The target is an ejaculatory bulb-specific protein 3-like from the Tenthredinoidea, a group of sawflies. The site is a largely helical surface with a few loop residues, where charged side chains are interspersed with small nonpolar patches. The binder is an antibody Fv. All structures and binding effects here are computed estimates, which only experiments could confirm.

Target sequence: MKWYSASILIALIAAVVADQKTYTDKWDNLDVTPIFRNSRLFLNYKECILGKRVTGCPQEAVELKRVIPEALSTRCAKCSDKQKDKMKDILEKICAEQPESFKEFLDRFDPTGEHRVAYEDKFGKLKGNC

Starting design: VH: QVQLLESGAELARPGASVKLSCKASGYTFRSYFMQWVRQRPGQGLEWIGAIILLRGTTRYSQKFKGKATLTADTSSSTASMQLSSLASEDSAVYYCARGLGHLDYWGQGTSVTVSS VL: DIQMTQSPSSLSASLGGKVTITCKANQDIREHVAWYQHKPGKGPRLLIYYSYFLQSGISSRFSGSGSGRDYSFSISNLEPEDAATYYCLQYRSKHSTFGGGTKLEIK

This is the structural model for those sequences.
């Protein structure tokens, strides 16, 4: 399960550079629901991505943490339309089900709110308790 | 390509006001913050403030509250800064810069000289 | 406001060498630091953001690192065009703050 989640995100990011093609569709069917249903698994990935834990982190969480600032800085320029939709669905799920964690992610990666403003202007407002 | 073109040099007397402009092109103007920075002769860079175009709100460094007023006109893609009650210490080069947390693209700078 | 203490204020280095400049914040800024190159008569140029990301179009001779309150910026294989003043900027808070700057001379 954790191999699928990290491998999918890494491959999605890497595929955009080569030919101006979108990421491959092999990641579009990843089901992230088990991560949200397992509070210990969710917490472990969250703490690694937030940098509250630096030991015992899966390579996938370390790589995701590294990539998030670039994705914010480019307004997801390396994302396909399907990947933008999936990212929006995941963000809205965190906003709805884990609103305190959503605030922690914003404070960590977008503390001035500037990326959120630019994102919502382009992609519409996120639904939920955030 | 992102370009920020600032207005020309200003010469002012103490107590006067000047208005500097920054015309943006090559991106969706309203999506980003516009921020302002100055550099006095022989000094480092100082952050002045930012305008949040979608919300029409502003942020100011405490030092520049009452000195600087930030506005924008989205129809002309132009941000402006008015400097009031000018004094000799306001002589500087003033920059506009596009913001996404950090300042990724900058104008060429506008020189303001305050002399009696 | 968050204060940024940048060091050194000036330095000289030889072509082909390496230099390192540091910035220390008075509180945790969670990697929200950017590094700029500034030459007279031009606007500053963004080199590094978020502590370690290289801006698009910038040479990999420039690098950044650090976390918490302590951040470093390095230039390797120095070239004559690297002569400039370098600044860190914190953007953790809504009121950004520059470091005092480092003037680099190439001898």
């Amino acid at each position: 399960m954790k191999w699928y989640s990290a491998s999918i995100l890494i491959a999605l990011i890497a595929a955009v550079v080569a030919d101006q093609k979108t990421y491959t569709d092999k990641w579009d069917n990843l089901d992230v629901t088990p991560i949200f249903r397992n509070s210990r698994l969710f917490l472990n990935y969250k703490e690694c991505i937030l940098g509250k834990r630096v030991t015992g982190c899966p390579q996938e969480a370390v790589e995701l943490k590294r990539v998030i600032p670039e994705a914010l800085s480019t307004r997801c320029a390396k994302c396909s339309d399907k990947q933008k939709d999936k990212m929006k669905d995941i963000l809205e799920k965190i906003c709805a089900e884990q609103p305190e964690s959503f605030k922690e992610f914003l404070d960590r990666f977008d503390p001035t709110g500037e990326h959120r403003v630019a994102y919502e202007d382009k992609f519409g407002k996120l639904k939920g308790n955030c | 390509q992102v370009q920020l073109l600032e207005s020309g040099a200003e010469l002012a007397r103490p107590g006067a006001s000047v208005k500097l402009s920054c015309k943006a092109s090559g991106y969706t103007f309203r999506s980003y913050f516009m921020q302002w920075v100055r550099q006095r002769p022989g000094q480092g860079l100082e952050w002045i403030g930012a305008i949040i175009l979608l919300r029409g709100t502003t942020r100011y460094s405490q030092k520049f509250k009452g000195k600087a007023t930030l506005t924008a006109d989205t129809s002309s893609s132009t941000a402006s800064m008015q400097l009031s009650s000018l004094a000799s210490e306001d002589s500087a080069v003033y920059y506009c810069a596009r913001g996404l947390g950090h300042l990724d693209y900058w104008g060429q700078g506008t020189s303001v000289t305050v002399s009696s | 406001d968050i204060q940024m203490t940048q060091s050194p204020s000036s330095l000289s280095a030889s072509l082909g060498g390496k230099v390192t400049i540091t910035c220390k914040a008075n509180q945790d800024i969670r990697e929200h630091v950017a590094w700029y190159q500034h030459k007279p008569g031009k606007g500053p140029r963004l080199l590094i953001y978020y502590s370690y990301f290289l801006q698009s179009g910038i040479s990999s001779r420039f690098s950044g690192s650090g976390s918490g309150r302590d951040y470093s910026f390095s230039i390797s294989n120095l070239e004559p065009e690297d002569a400039a003043t370098y600044y860190c900027l914190q953007y953790r808070s809504k009121h950004s703050t520059f470091g005092g700057g480092t003037k680099l001379e190439i001898k």

HC and LC mark residues of the binder's heavy and light chains, numbered sequentially along each chain; unmarked residue numbers belong to the target. At the outset, the heavy chain faces Arg75 and the stretch from Thr112 to Asp121, while the light chain covers Arg66 to Ser73 and Asp107 to Pro111. Each round modifies the template, meaning the best design so far.

## Round 1: HC position 55

The change is HC Arg55 to Gly, in CDR-H2, where the arginine only grazes Val117. Relative to the template, it is predicted to favor complex formation, and it is carried forward.

The glycine makes no lasting contact, and two interactions elsewhere disappear: the HC Ser31 side-chain hydrogen bond to Arg75 and the packing of LC Arg92 on Pro111. The contacts don't explain the gain, though a long charged side chain without a partner may be of little use in this setting.

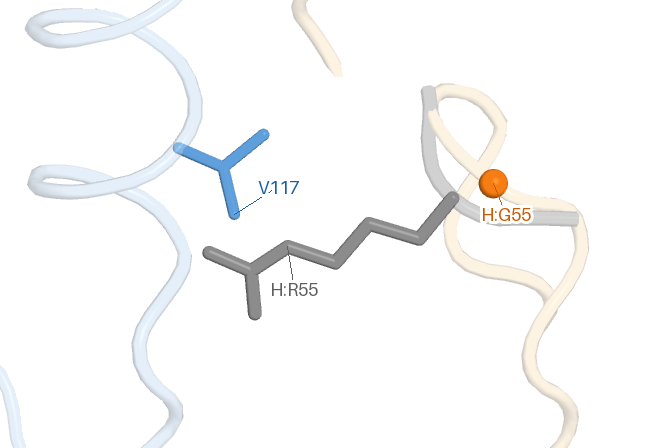
HC Arg55 to Gly near Val117, with the old side chain gray, the new one orange and target residues blue, as in all the close-ups. Only one of the repeated predictions is pictured each time, with dashes for its possible hydrogen bonds; only those that persist from model to model count as bonds in the text.

## Round 2: HC 100 and 101, LC 53 and 92

This round combines HC Leu100 to Phe, HC Gly101 to Tyr, LC Phe53 to Leu and LC Arg92 to Lys. Both CDR-H3 residues hydrogen-bond to Glu114 through their backbones, and the leucine lies against His115. LC Phe53 covers Pro69 and Glu70, while LC Arg92 pairs with Asp107.

As I read the prediction, this is a large loss for binding, and the template stays. The variant cannot be placed reliably on the target. Two aromatic rings may crowd a loop whose backbone approaches so closely, but no single change can be blamed.

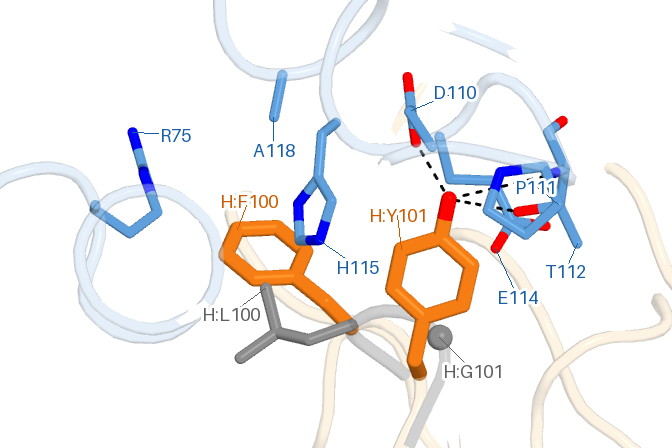
HC Gly101 to Tyr and HC Leu100 to Phe, with Arg75, Pro111, Glu114 and His115.

## Round 3: HC position 32

HC Tyr32 to Asn replaces a CDR-H1 ring that rests against Arg75. Following this change, the modelled complex is far less stable, so the tyrosine is kept.

No trustworthy binding geometry emerges, and here one change is responsible. An aromatic face suits the flat, charged end of an arginine, and a short amide probably cannot replace that support. The ring may also help shape its own loop.

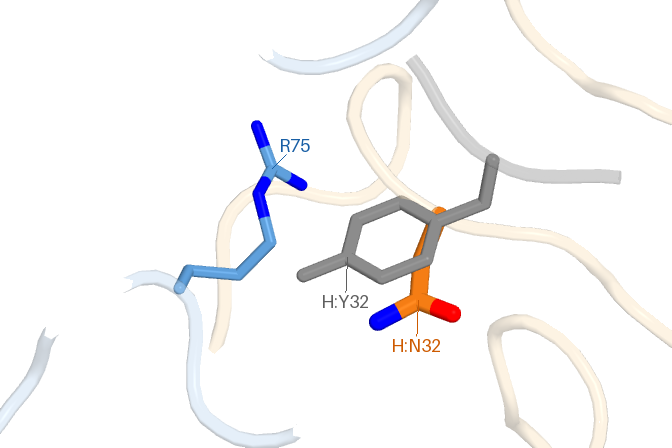
HC Tyr32 to Asn beside Arg75.

## Round 4: HC 32 and 100, LC 52 and 53

The changes are HC Tyr32 to Glu, HC Leu100 to Asn, LC Tyr52 to Ser and LC Phe53 to Pro. The old heavy-chain residues meet Arg75, Glu114 and His115; in CDR-L2, the tyrosine brushes Arg66 and the phenylalanine covers Pro69 and Glu70.

This variant is predicted to bind much less strongly than the template and is set aside. Its position on the target is uncertain. Losing the HC Tyr32 ring could be enough, given round 3, and offering Arg75 an opposite charge does not rescue this combination.

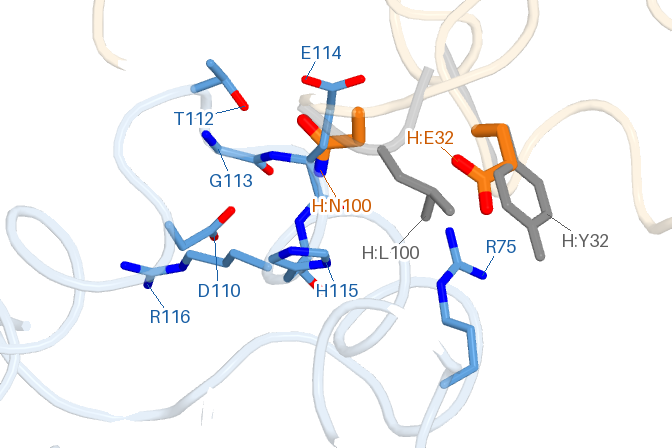
HC Leu100 to Asn and HC Tyr32 to Glu, laid onto the template's pose, with Arg75, Glu114 and His115.

## Round 5: HC 31 and 101, LC 31 and 93

Here we have HC Ser31 to Asn, HC Gly101 to Ser, LC Glu31 to Asp and LC Ser93 to Asn. The heavy-chain pair make backbone hydrogen bonds to Arg75 and Glu114, respectively. LC Glu31 forms a salt bridge with Arg108, and LC Ser93 just reaches Thr112.

Here's what the set does: it sharply lowers predicted affinity, and the template stands. Conservative as the changes look, they leave no dependable model of the complex. HC position 101 may have no room for a side chain, or the shorter aspartate may miss Arg108; this round cannot separate the possibilities.

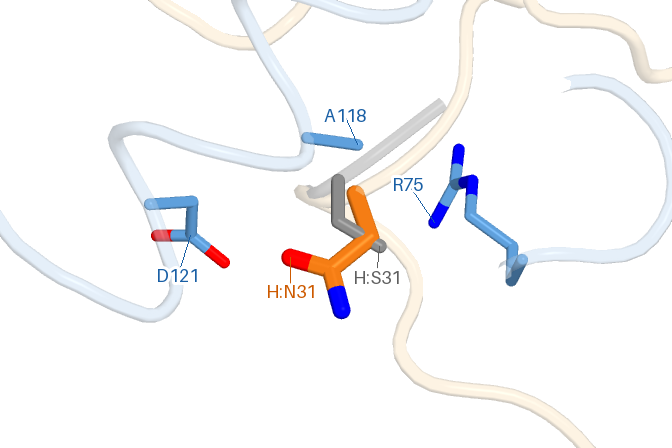
HC Ser31 to Asn, laid onto the template's pose, with Arg75, Ala118 and Asp121.

## Round 6: LC position 30

LC Arg30 to Leu alters a CDR-L1 residue that forms a salt bridge with Asp107 but also lies against the like-charged Arg108. Relative to the template, the change seems in the model to favor complex formation, and this variant becomes the template.

The leucine packs against Arg108, and its backbone hydrogen-bonds to that residue. The salt bridge is gone, so I infer that relieving the repulsion between two arginines is worth more than the pairing with Asp107.

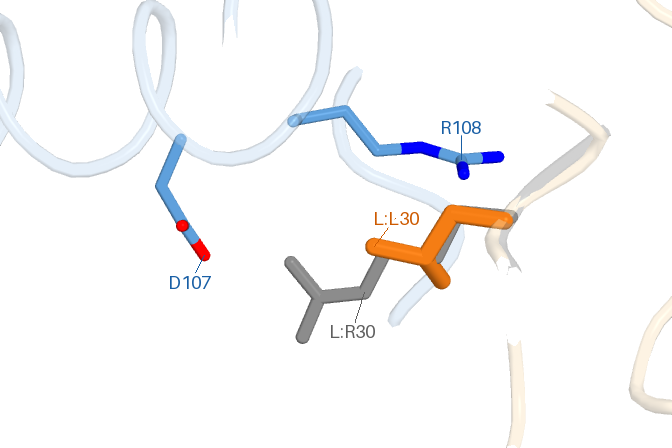
LC Arg30 to Leu with Asp107 and Arg108.

## Round 7: HC position 52

HC Ile52 to Tyr enlarges a CDR-H2 residue that has no persistent contact with the target. To my eye, the predicted result is a non-event for binding, and the change is not kept.

The ring reaches Val117. HC Arg59 gains a salt bridge with Glu114, HC Leu100 meets Arg75, and LC His32 meets Phe109. Against that, HC Arg30 stops packing on Asp121, and hydrogen bonds from HC Ser31 to Arg75 and HC Gln35 to Glu114 are lost. The gains and losses plausibly cancel.

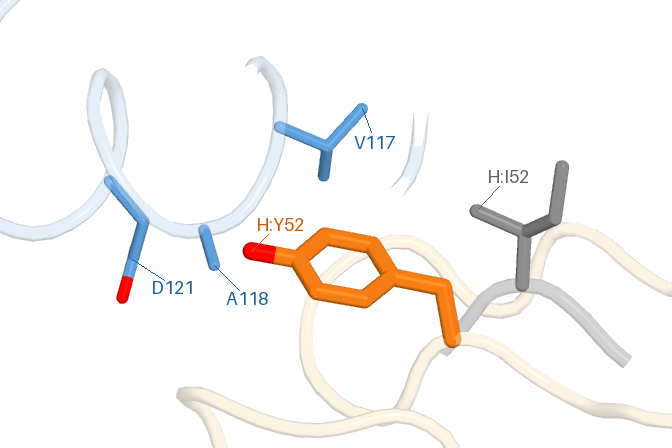
HC Ile52 to Tyr with Val117, Ala118 and Asp121.

## Round 8: HC 31 and 33, LC 50 and 91

This round brings HC Ser31 to Thr, HC Phe33 to Tyr, LC Tyr50 to Asp and LC Tyr91 to Trp. The serine's backbone bonds to Arg75, and the phenylalanine lies on Glu114 and Val117. LC Tyr50 rests on Pro69, while LC Tyr91 skims Pro111 and Thr112.

With these changes, the computed complex is much less stable, and none is carried forward. The binder shifts on the target. HC Thr31 adds contact with Asp121, HC Tyr33 bonds to the Thr112 backbone but leaves Val117, and LC Trp91 settles on Pro111. LC Asp50 still touches Pro69, though a carboxylate is a poor substitute for a ring against proline. That mismatch or the added bulk could be at fault.

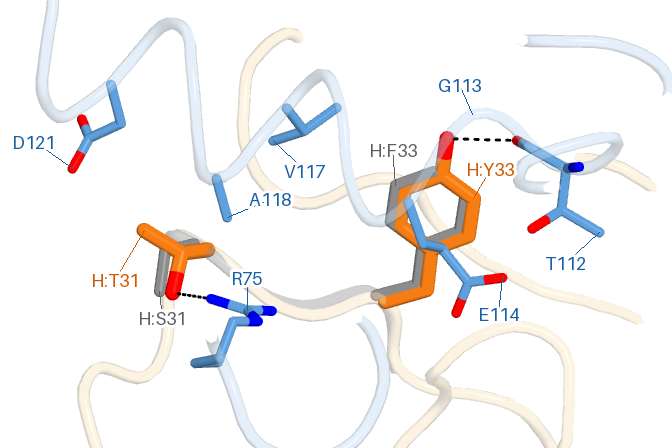
HC Phe33 to Tyr and HC Ser31 to Thr, with Arg75, Thr112, Glu114, Val117 and Asp121.

## Round 9: HC position 103

HC Leu103 to Ile changes a CDR-H3 residue that makes no sustained target contact. The variant is expected to bind less strongly than the template, so the leucine stays.

The isoleucine does not engage the target either. The HC Gln35 hydrogen bond to Glu114 disappears, but it also does so in round 7 without a net cost. I suspect an indirect effect, with branching near the backbone disturbing the loop's support.

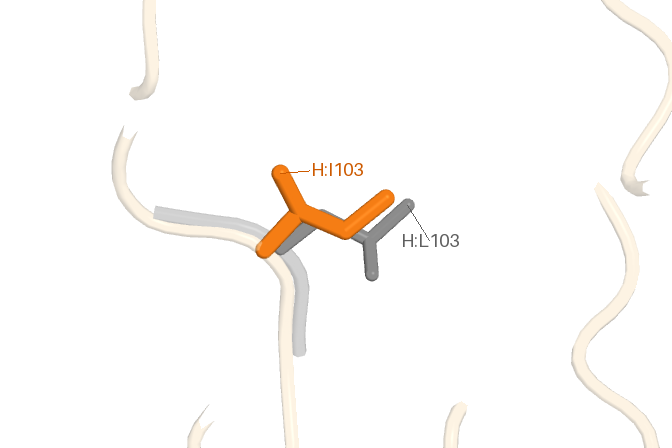
HC Leu103 to Ile, with no target residue close enough to be drawn.

## Round 10: HC 31, 52 and 55, LC 53

The changes are HC Ser31 to Thr, HC Ile52 to Tyr, HC Gly55 back to Arg, and LC Phe53 to Leu. The serine's backbone bonds to Arg75, the isoleucine and glycine have no steady partners, and the phenylalanine covers Pro69 and Glu70. Together they raise predicted affinity, and all four enter the template.

The three new heavy-chain residues converge on Asp121. HC Thr31 packs against it and Lys122, while bonding to Arg75 through both backbone and side chain. HC Tyr52 lies on Val117 and hydrogen-bonds to Asp121, and HC Arg55 now forms a salt bridge with that aspartate. LC Leu53 keeps the phenylalanine's contacts.

Elsewhere, HC Arg30 gives up Asp121 and HC Phe33 leaves Val117, while HC Arg59 pairs with Glu114 and HC Leu100 reaches Arg75 and Ala118. Since the tyrosine alone is neutral and the arginine is better removed in round 1, the gain probably depends on the combination.

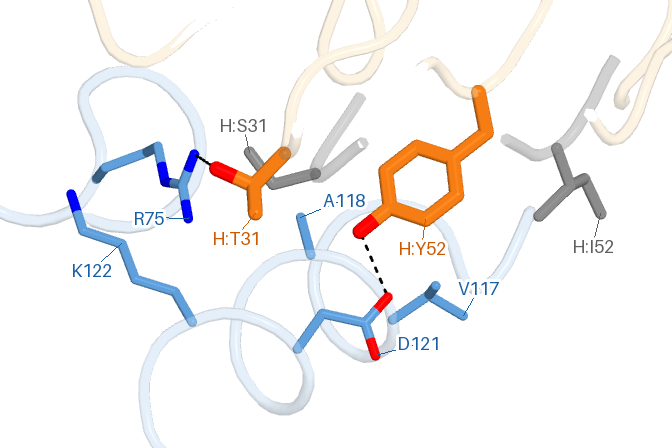
HC Ser31 to Thr and HC Ile52 to Tyr, with Arg75, Val117, Asp121 and Lys122.

## Round 11: LC position 92

LC Arg92 to Tyr replaces a CDR-L3 side chain that now rests on Pro111. Relative to the template, it seems to leave modelled complex formation essentially unaffected, and it is not adopted.

The tyrosine lies on the same proline. In this template, the position apparently supplies packing surface and has little need of a charge.

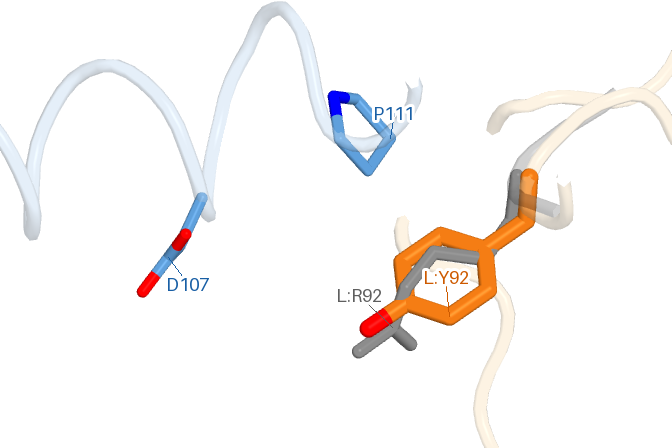
LC Arg92 to Tyr with Asp107 and Pro111.

## Round 12: LC position 53

LC Leu53 to Val shortens the side chain over Pro69 and Glu70. The way I see the prediction, this makes little difference to binding, and the leucine remains.

The valine scarcely reaches either residue, and HC Leu100 loses touch with Ala118. Close packing at this spot therefore appears to contribute little.

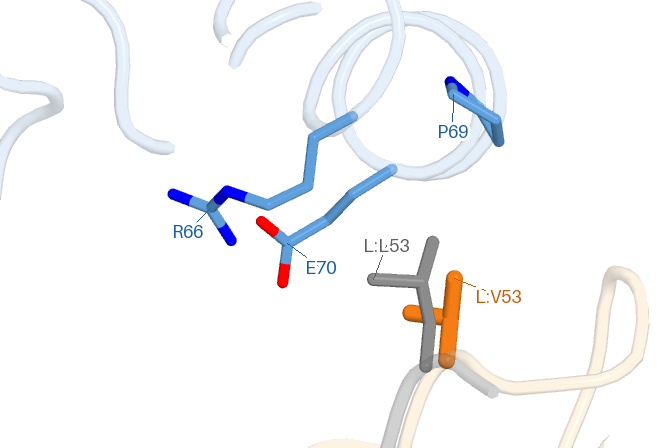
LC Leu53 to Val with Arg66, Pro69 and Glu70.

## Round 13: HC position 102

HC His102 to Arg lengthens a CDR-H3 residue that only brushes Ser73. Following the change, the predicted complex is about equally stable, so the template holds.

The arginine packs against Ser73 and hydrogen-bonds to its backbone. The cost of ordering a flexible side chain and stripping away its water may offset the new bond.

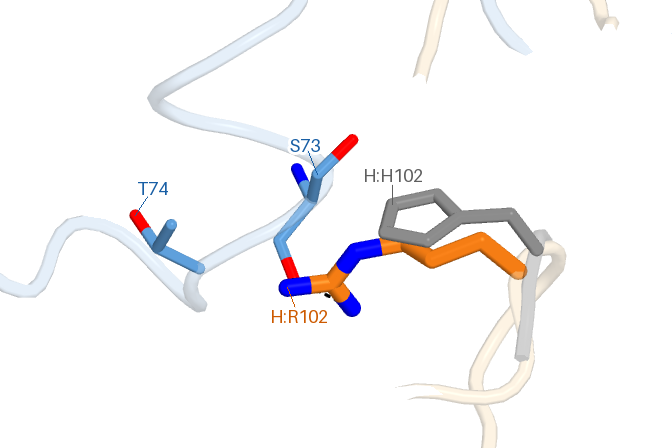
HC His102 to Arg with Ser73 and Thr74.

## Round 14: LC position 30

LC Leu30 to Gly removes the side chain from a residue that packs on Arg108 and bonds to it through the backbone. The variant is computed to bind about as strongly as the template, which is retained.

The backbone bond survives, while the packing goes, as does a hydrogen bond from LC His32 to the Phe109 backbone. This supports the idea that round 6 gains mainly by removing the arginine.

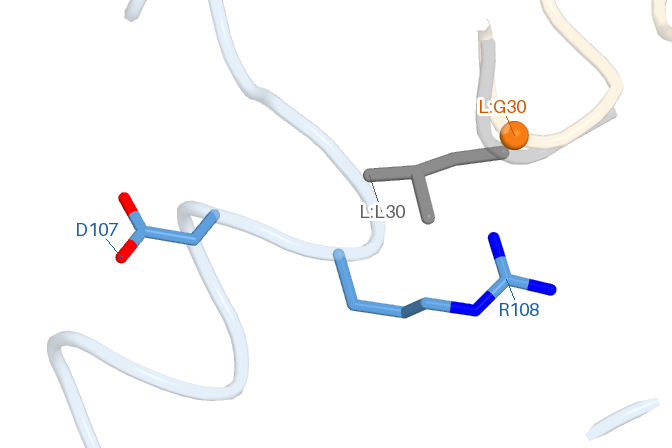
LC Leu30 to Gly with Asp107 and Arg108.

## Round 15: HC position 54

HC Leu54 to Ile swaps isomers at a CDR-H2 position lying against Asp121. It keeps predicted affinity about the same and is not taken up.

The isoleucine makes the same contact, suggesting that the exact branching matters little here.

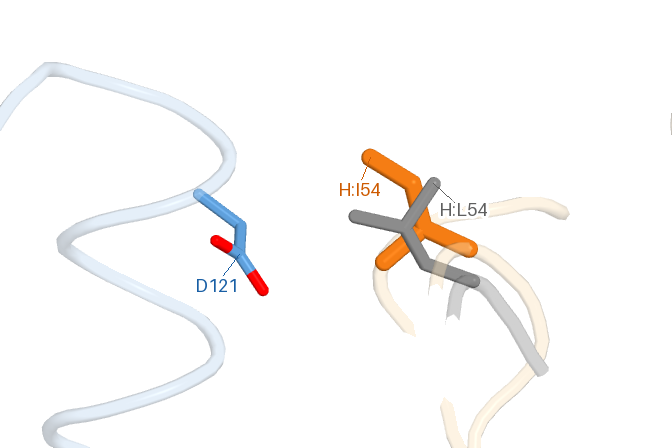
HC Leu54 to Ile beside Asp121.

## Round 16: HC position 31

HC Thr31 to Tyr replaces the residue that bonds to Arg75 through backbone and side chain and packs against Asp121 and Lys122. Relative to the template, modelled complex formation seems largely unaffected, and the threonine stays.

The tyrosine keeps the backbone bond and the packing, but the side-chain bond is lost, along with the HC Leu100 contact with Ala118. The threonine's hydroxyl looks dispensable, or else the larger ring compensates for it.

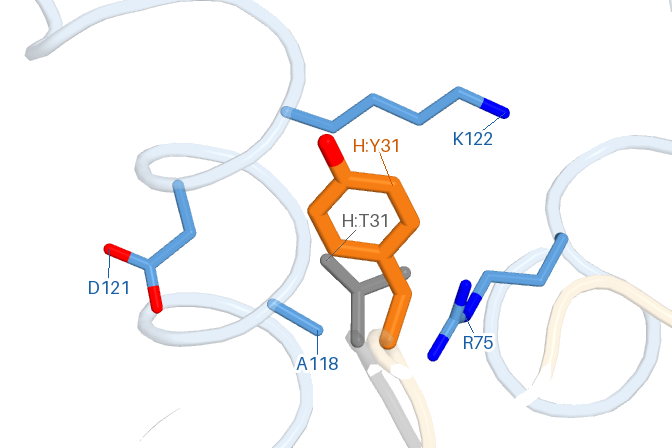
HC Thr31 to Tyr with Arg75, Ala118, Asp121 and Lys122.

## What the target wants

The best design overall comes from round 10. It has a confidently modelled interface and is predicted to bind far better than the start. It carries HC Thr31, HC Tyr52, LC Leu30 and LC Leu53, with HC Arg55 restored.

Final design: VH: QVQLLESGAELARPGASVKLSCKASGYTFRTYFMQWVRQRPGQGLEWIGAIYLLRGTTRYSQKFKGKATLTADTSSSTASMQLSSLASEDSAVYYCARGLGHLDYWGQGTSVTVSS VL: DIQMTQSPSSLSASLGGKVTITCKANQDILEHVAWYQHKPGKGPRLLIYYSYLLQSGISSRFSGSGSGRDYSFSISNLEPEDAATYYCLQYRSKHSTFGGGTKLEIK

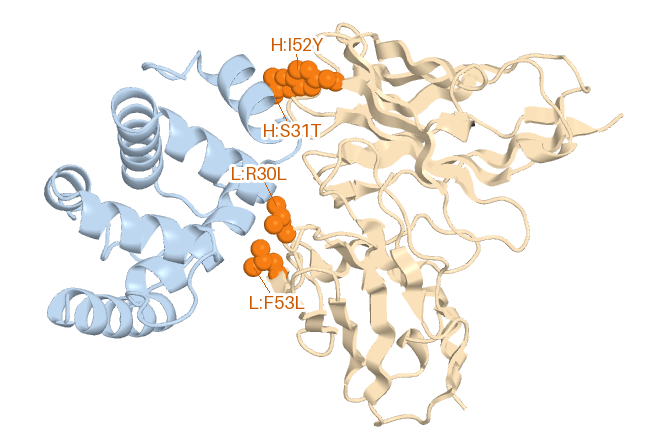
The whole final complex, with the target pale blue, the binder pale orange and side chains that differ from the start as orange spheres.

The predictions favor an aromatic ring at HC Tyr32 against Arg75, the clearest requirement from a single change. They also favor surrounding Asp121 with hydrogen-bond donors, positive charge and packing, supplied jointly by HC Thr31, HC Tyr52 and HC Arg55. HC Leu100 and HC Gly101 bring the CDR-H3 backbone up to His115 and Glu114, with HC Phe33 against the glutamate and HC Arg59 balancing its charge. On the light chain, the favored design meets Arg108 with acidic LC Glu31 and an uncharged residue at LC position 30, and covers Pro69 with LC Tyr50.

The predictions tolerate the alternatives tried singly at HC positions 31, 54 and 102 and LC positions 53 and 92, without rewarding them. They disfavor arginine at LC position 30 beside Arg108, loss of the HC Tyr32 ring, and isoleucine in place of HC Leu103. Changes to HC Leu100, HC Gly101, HC Phe33, LC Glu31 and LC Tyr50 also call for caution, although their poor predicted results all come from combinations.